# A nanobody against an archaeal RelE/ParE family toxin

A binder at this site faces mixed chemistry: greasy side chains that prefer to be covered lie beside charged ones that are costly to take out of water, and nearby strands offer backbone hydrogen bonds that demand precise alignment. The target is a RelE/ParE family toxin of a type II toxin-antitoxin system, from a Candidatus Bathyarchaeota archaeon.

Target sequence: MGKAKYSLAVTKRFKKSFEKLPKDVQERVYEKLILLLENPHLGIRLRGELSGLYRLRVGDYRVIYAIDKEKRLIVLLDVGHRRRIY

Starting nanobody (VHH), 121 residues: QVQLVESGGGLVQAGGSLRLSCAASGFKGDILSMAWYRQAPGKEREWVAAISASRGSARYADSVKGRFTISRDNAKNTVYLQMNSLKPEDTAVYYCNVLENVSTVLMPAYWGQGTQVTVSA

Predicted structure:
């Protein structure tokens, strides 16, 4: 099969938020993000001010991401606890 | 060019063991993690086990914890999955996955071709 259809692209905001997560949560986030590379629409589509973006659930945490179909990127925008992130 | 070569699958009786291997080569960046996923007929692909390249820490899905062991030969960029006490429910195609860190902002991933594991009752 070779290279996945999409690659992960990491923003500064995502990186900063991700580094604050407990180590076990960081690993669980990566495990779930790998599944997005085969199915970018695995998360739910957001509405309102975040229209066009997606949210992936990882336990009590949420990842906010965009899909760039032209560049084949899953752009990771932010991550945080469900009570602190949209 | 990046290559993942999987081996070690086969047919085994319940209670038996198999050892899967995945040799990774051709990466330009650092490997962040190596993992095994599996997909049974008619089901979605699911995570099985992962090992962090930097720390060597291993993690497992609840369904295989205590029966499967992931390990890595750092010198060869090869990951192994020792599968003991196999059950018919473990029947699936097993896929190796590698997450590469090409730059601080880009992490491509790669899949092997898959190796079939069949556990007969």
């Amino acid at each position: 099969m070779g290279k996945a259809k999409y690659s992960l692209a990491v923003t500064k905001r995502f990186k900063k938020s991700f580094e604050k997560l407990p180590k076990d949560v960081q690993e669980r986030v990566y495990e779930k993000l790998i599944l997005l590379l085969e199915n970018p629409h695995l998360g739910i589509r957001l509405r309102g001010e975040l229209s066009g973006l997606y949210r992936l659930r990882v336990g009590d945490y949420r990842v906010i991401y965009a899909i760039d179909k032209e560049k084949r990127l899953i752009v990771l925008l932010d991550v945080g606890h469900r009570r602190r992130i949209y | 060019q990046v290559q993942l070569v999987e081996s070690g699958g086969g047919l085994v009786q319940a209670g038996g063991s198999l050892r899967l291997s995945c040799a990774a080569s051709g990466f330009k960046g650092d490997i962040l993690s190596m993992a095994w996923y599996r997909q049974a007929p008619g089901k979605e692909r699911e995570w099985v086990a992962a090992i962090s390249a930097s720390r060597g820490s291993a993690r497992y899905a609840d369904s295989v914890k205590g029966r499967f062991t992931i390990s890595r030969d750092n010198a060869k960029n090869t990951v192994y999955l020792q599968m003991n006490s196999l059950k018919p429910e473990d029947t699936a195609v097993y896929y190796c996955n590698v997450l590469e860190n090409v730059s601080t902002v880009l992490m491509p991933a790669y899949w092997g071709q898959g190796t079939q594991v069949t556990v007969s009752a």

Every structure and binding effect here is computed, not measured. Numbering runs sequentially along each chain rather than by an antibody scheme. Mutations are always in the nanobody, and each round starts from the running best and is compared with it.

Round 1. R59->K in CDR2 and A109->Q in CDR3 are expected to reduce affinity sharply. R59 forms salt bridges with target E27 and E31, and A109 pairs backbones with target A4, but the variant cannot be placed reliably. Lysine keeps the charge yet may not span both carboxylates as arginine does, and the larger glutamine could also contribute.

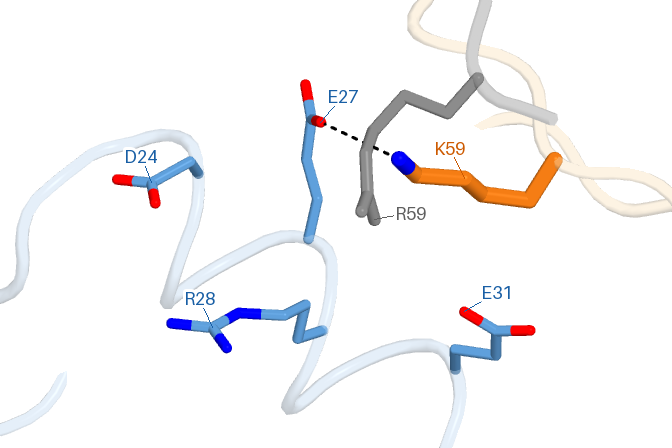
R59->K, with the old side chain gray, the new one orange, and target D24, E27, R28 and E31 blue. Dashes in these pictures mark polar contacts in a single prediction; the discussion ignores those that don't recur across predictions.

Round 2. A50->F in CDR2 with Y110->F in CDR3 gives a much poorer predicted binder. Beforehand, A50 grazes target E31 and Y110 rests against target G2 and K3; afterwards, the binding mode is uncertain. A ring at 50 may crowd the helix, or the tyrosine hydroxyl may matter.

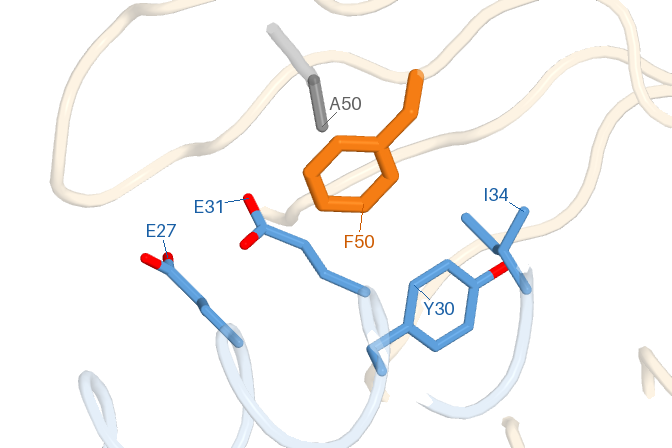
A50->F beside target E27, Y30, E31 and I34.

Round 3. For R59->K and Y110->A, the predicted effect is strongly negative. The arginine bridging the target's glutamates and the ring covering its G2 and K3 both go, and no dependable complex emerges. Either loss could be responsible.

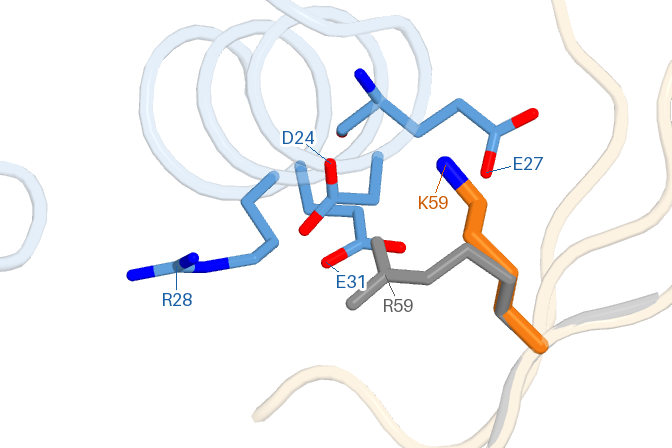
R59->K, overlaid on the earlier pose, near target D24, E27, R28 and E31.

Round 4. R59->K with M107->F in CDR3 is predicted to be highly deleterious. M107 pairs backbones with target L8 and nestles among L8, V10 and Y30, where a rigid ring may fit badly. The new contacts are unresolved, however, and R59->K, shared with two earlier setbacks, is also suspect.

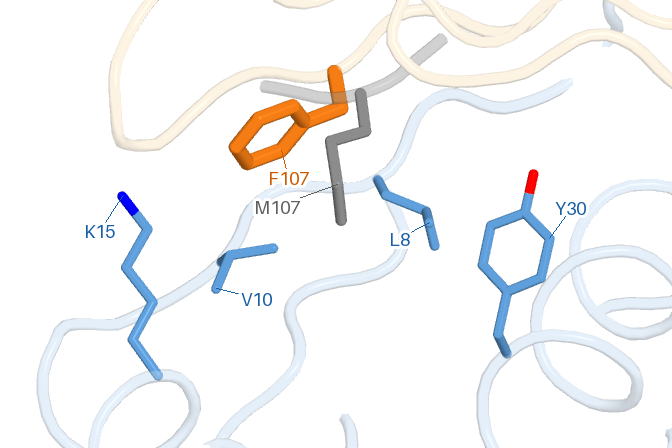
M107->F among target L8, V10, K15 and Y30.

Round 5. S52->N in CDR2 and A109->S are expected to enhance affinity, and both enter the running best. S52 has no stable contact, whereas N52 just reaches target E27. S109 retains the backbone hydrogen bond to target A4. These small differences do not clearly explain the gain.

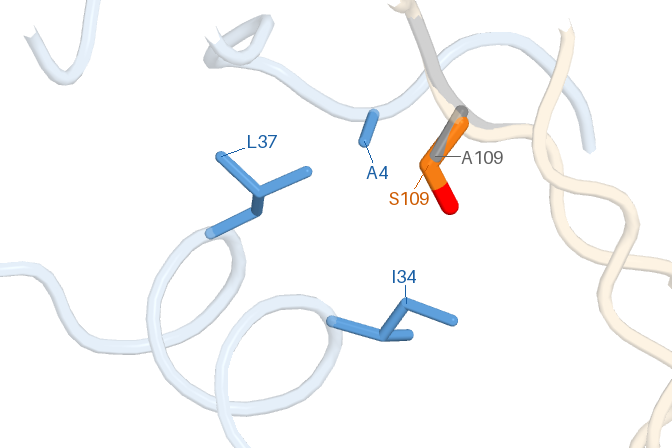
A109->S near target A4, I34 and L37.

Round 6. With S109->N and Y110->N, the nanobody is far less likely to bind, by the model. Both positions leave target G2, K3 and A4 and merely brush K5 as the binder shifts. Binder S33 and W47 gain hydrogen bonds to target E31, and binder R45 a salt bridge to E38. Meanwhile, binder Y37, R59 and V105 lose contacts with target I34, E27 and V10, respectively. The new polar contacts apparently cannot compensate.

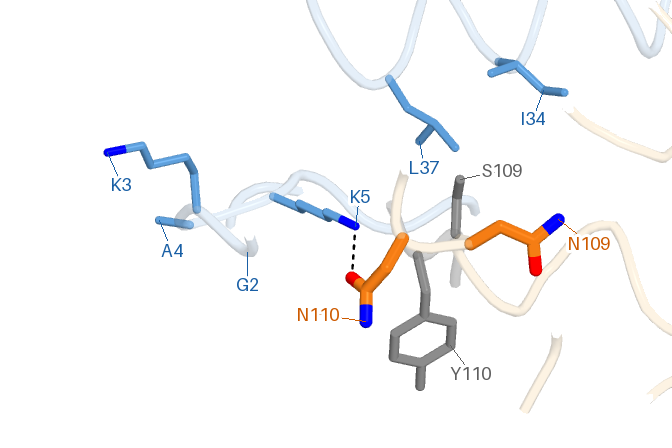
S109->N and Y110->N with target G2, K3, A4 and K5.

Round 7. R59->D and the CDR3 mutation P108->F are expected to reduce affinity greatly. Aspartate puts a negative charge where arginine pairs with target E27 and E31, so repulsion is plausible. P108 only skims target K3 and S7, and without a trustworthy structure the ring's role there is unclear.

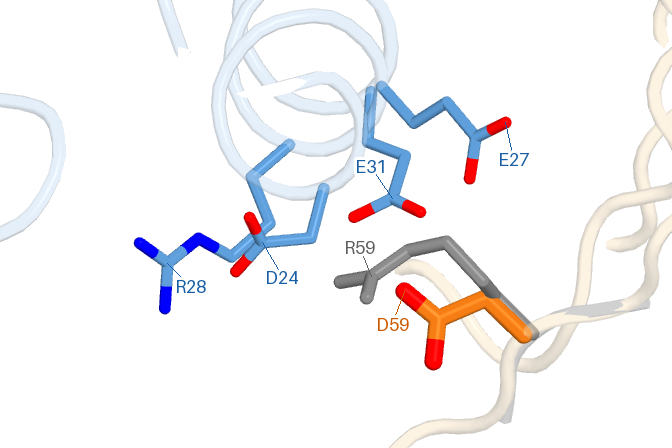
R59->D, superimposed on the earlier pose, with target D24, E27, R28 and E31.

Round 8. L99->M and L106->R, both in CDR3, make a far poorer predicted binder. L99 lies against target Y30 and I34, while L106 lightly meets target S7, L8 and L73. The variant has no well-defined placement. Methionine may fill leucine's space less well, and arginine brings charge to a partly greasy surface.

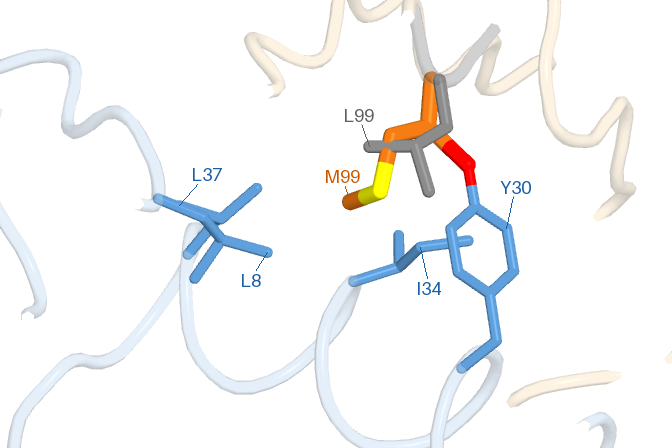
L99->M amid target L8, Y30, I34 and L37.

Round 9. L32->I in CDR1 and S57->T in CDR2 are predicted to be strongly beneficial, and join the running best. L32 has no lasting contact, but I32 settles against target Y30. T57 keeps serine's hydrogen bond to target E27. Both new side chains branch close to the backbone, which may steady their loops. The added Y30 contact is an appealing explanation, though neither mutation is tested alone.

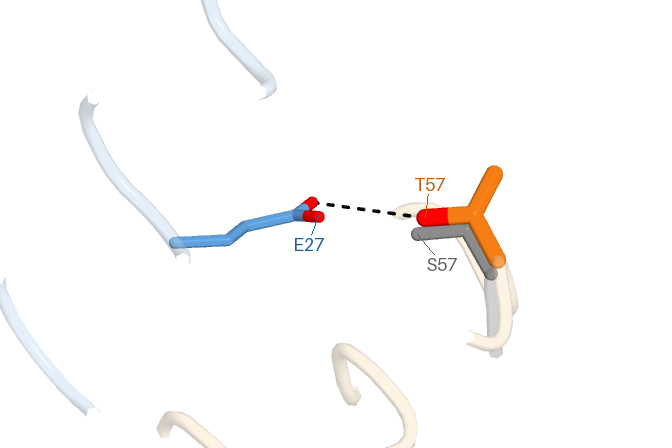
S57->T next to target E27.

Round 10. The predicted effect of V105->L and M107->T in CDR3 is very negative. The original residues pair backbones with target V10 and L8, an arrangement no longer predicted with confidence. Short, polar threonine probably cannot replace methionine's reach to target Y30, and leucine may favor strand geometry less than valine.

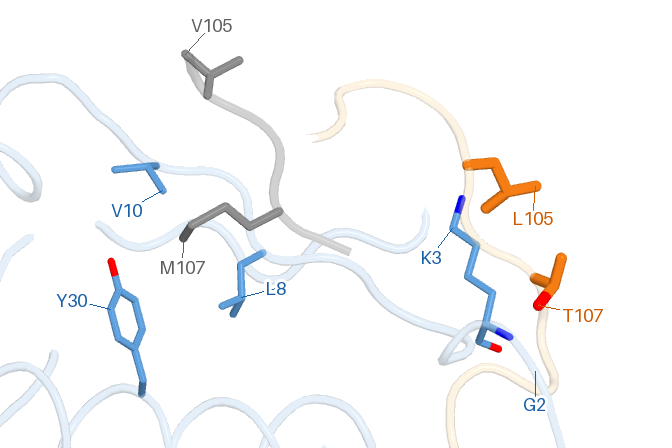
V105->L and M107->T, laid onto the earlier pose, with target L8, V10 and Y30.

Round 11. I32->V with T104->I in CDR3 leaves the design much less likely to bind, by the model. I32 contacts target Y30, and T104's backbone hydrogen-bonds to target K15; their replacements cannot be located reliably. Valine may fall short of Y30, or isoleucine may disturb the loop.

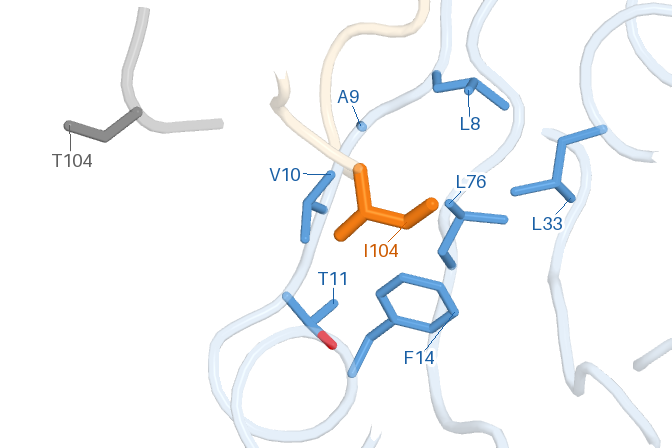
T104->I, overlaid on the earlier pose, near target A9, V10, T11 and F14.

Round 12. N97->D and Y110->F in CDR3 are predicted to be severely deleterious. N97 sits against target I34, and Y110 against G2 and K3, while the variant's docking is uncertain. A charge beside nonpolar I34 could be costly, although Y110->F also features in round 2.

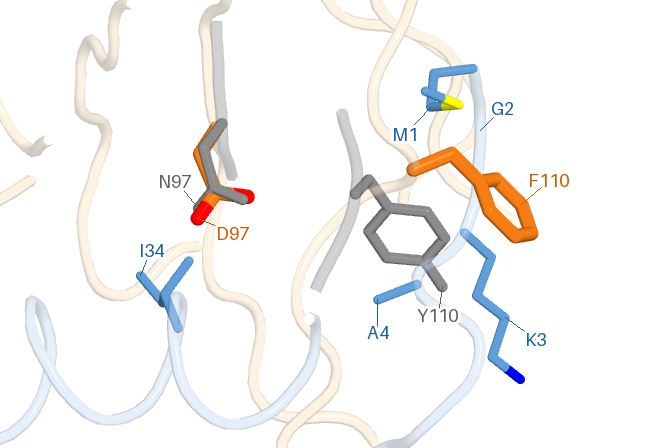
N97->D and Y110->F, placed on the earlier pose, with target G2, K3 and I34.

Round 13. T57->A and S109->W yield a much poorer predicted binder. Alanine removes the hydroxyl that bonds to target E27, and tryptophan adds bulk where the binder's backbone meets target A4. Either could explain why no convincing complex appears.

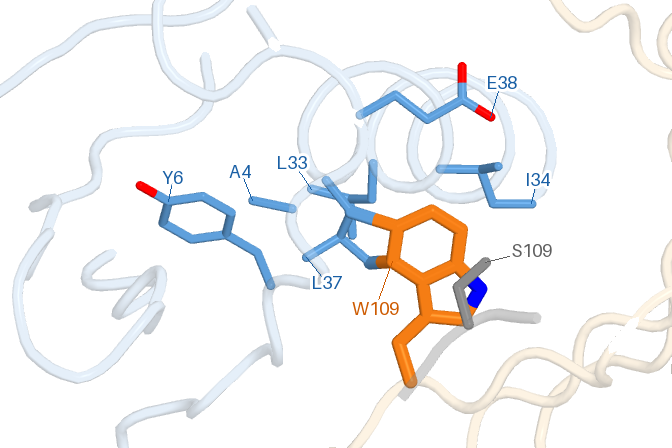
S109->W among target A4, Y6, I34, L37 and E38.

Round 14. V105->F and Y110->D are expected to reduce affinity substantially. Neither V105's pairing with target V10 nor Y110's cover of G2 and K3 can be confirmed for the replacements. Aspartate might seem to suit target K3, but it gives up the aromatic surface, and phenylalanine may upset the strand.

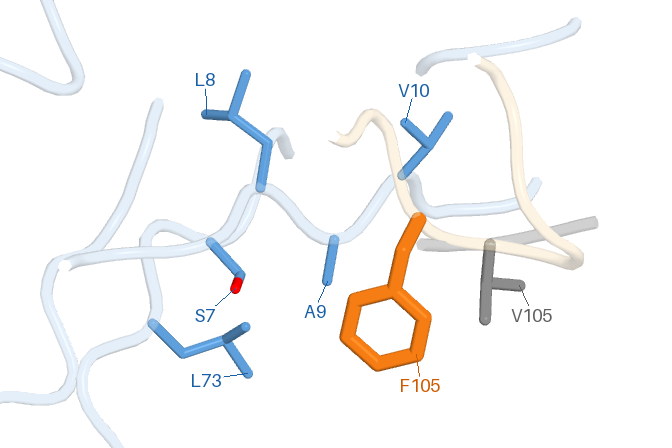
V105->F alongside target S7, L8, A9, V10 and L73.

Round 15. For I32->V and R59->M, the predicted effect is large and negative. In the running best, I32 touches target Y30, while R59 lies along target E27 and R28 and forms a salt bridge with E31. Methionine would remove possible repulsion from R28, but also that bridge. The variant's placement is doubtful, and valine may share the blame.

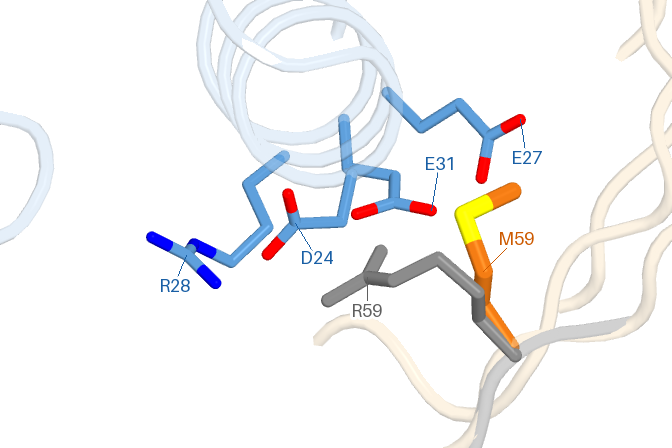
R59->M, superimposed on the earlier pose, facing target D24, E27, R28 and E31.

Round 16. I32->N and S33->A in CDR1 make binding far less likely, by the model. I32 leans on target Y30 and S33 scarcely reaches target I34; the new contacts are undetermined. Turning the hydrophobic contact at 32 polar seems the likelier cause, but the pair cannot be separated.

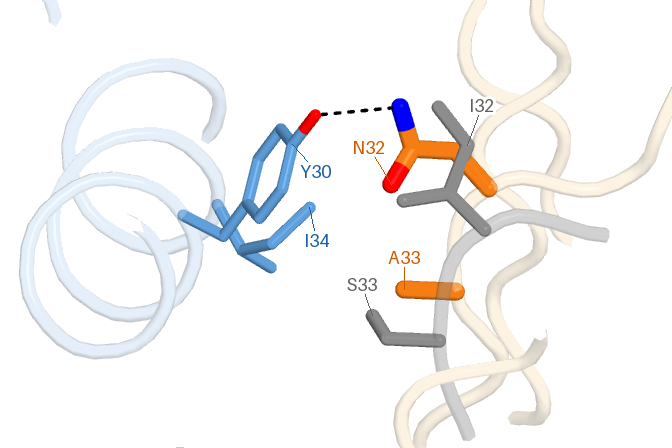
I32->N and S33->A near target Y30 and I34.

Round 17. L106->N with S109->Y is predicted to be strongly deleterious. L106's light contacts with target S7, L8 and L73, and S109's bond to A4, give way to an ill-defined complex. Every residue larger than serine tried at 109 accompanies a steep decline, suggesting limited room, though each comes with another mutation.

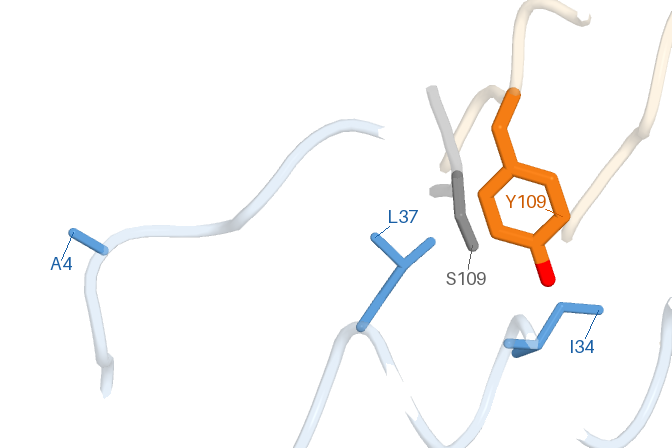
S109->Y beside target A4, I34 and L37.

Round 18. S33->L and P108->V produce a better predicted binder, which becomes the running best. Where serine only grazes target I34, L33 presses against Y30 and E31. V108 stays peripheral, brushing target K5 and S7 instead of K3 and S7, while binder L106 now sits firmly against S7. Extra packing from leucine, a small CDR3 adjustment, or both may account for the gain.

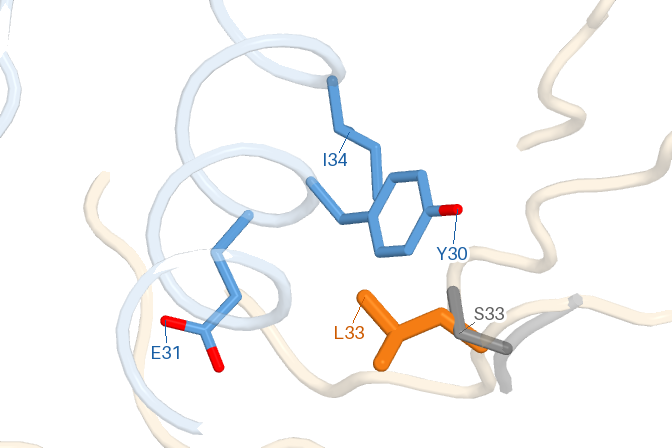
S33->L with target Y30, E31 and I34.

The overall best is the round 18 design, carrying L32->I, S33->L, S52->N, S57->T, P108->V and A109->S. It is a far better predicted binder than the start, with a confidently modelled interface.

Final sequence: QVQLVESGGGLVQAGGSLRLSCAASGFKGDIILMAWYRQAPGKEREWVAAINASRGTARYADSVKGRFTISRDNAKNTVYLQMNSLKPEDTAVYYCNVLENVSTVLMVSYWGQGTQVTVSA

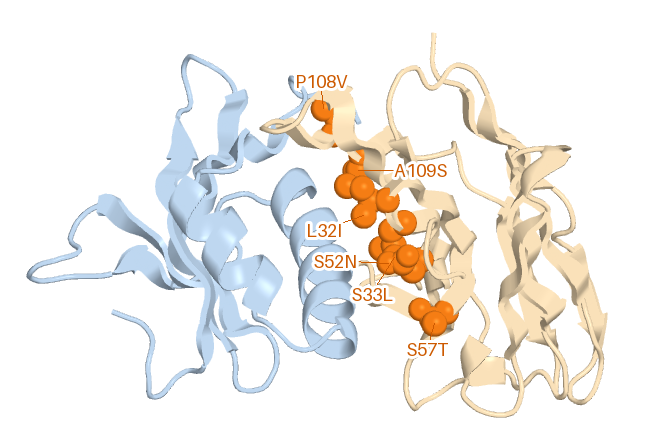
The final complex, with the target pale blue, the nanobody pale orange, and side chains that differ from the start as orange spheres.

On the target's helix, the predictions favor close, largely hydrophobic cover. Binder I32, L33, L99 and M107 gather around target Y30, while binder Y37, N97, L99 and W111 cover I34, with W111 also hydrogen-bonding to target E38. The other glutamates take complementary partners: target E27 has the hydroxyl of binder T57 and the charge of R55, and target E31 pairs with R59, flanked by binder W47 and the small A50.

Along the target's N-terminal stretch, they favor backbone pairing from binder V105 and M107 to target V10 and L8, a small residue at 109, and keeping tyrosine at 110. They argue against replacing R59, even with lysine, shortening I32, adding bulk at 50 or 109, and introducing charge at 97 or 106. Because all mutations come in pairs, these single-position preferences remain inferences. The predicted gains come from keeping established contacts while modestly reshaping the positions around them.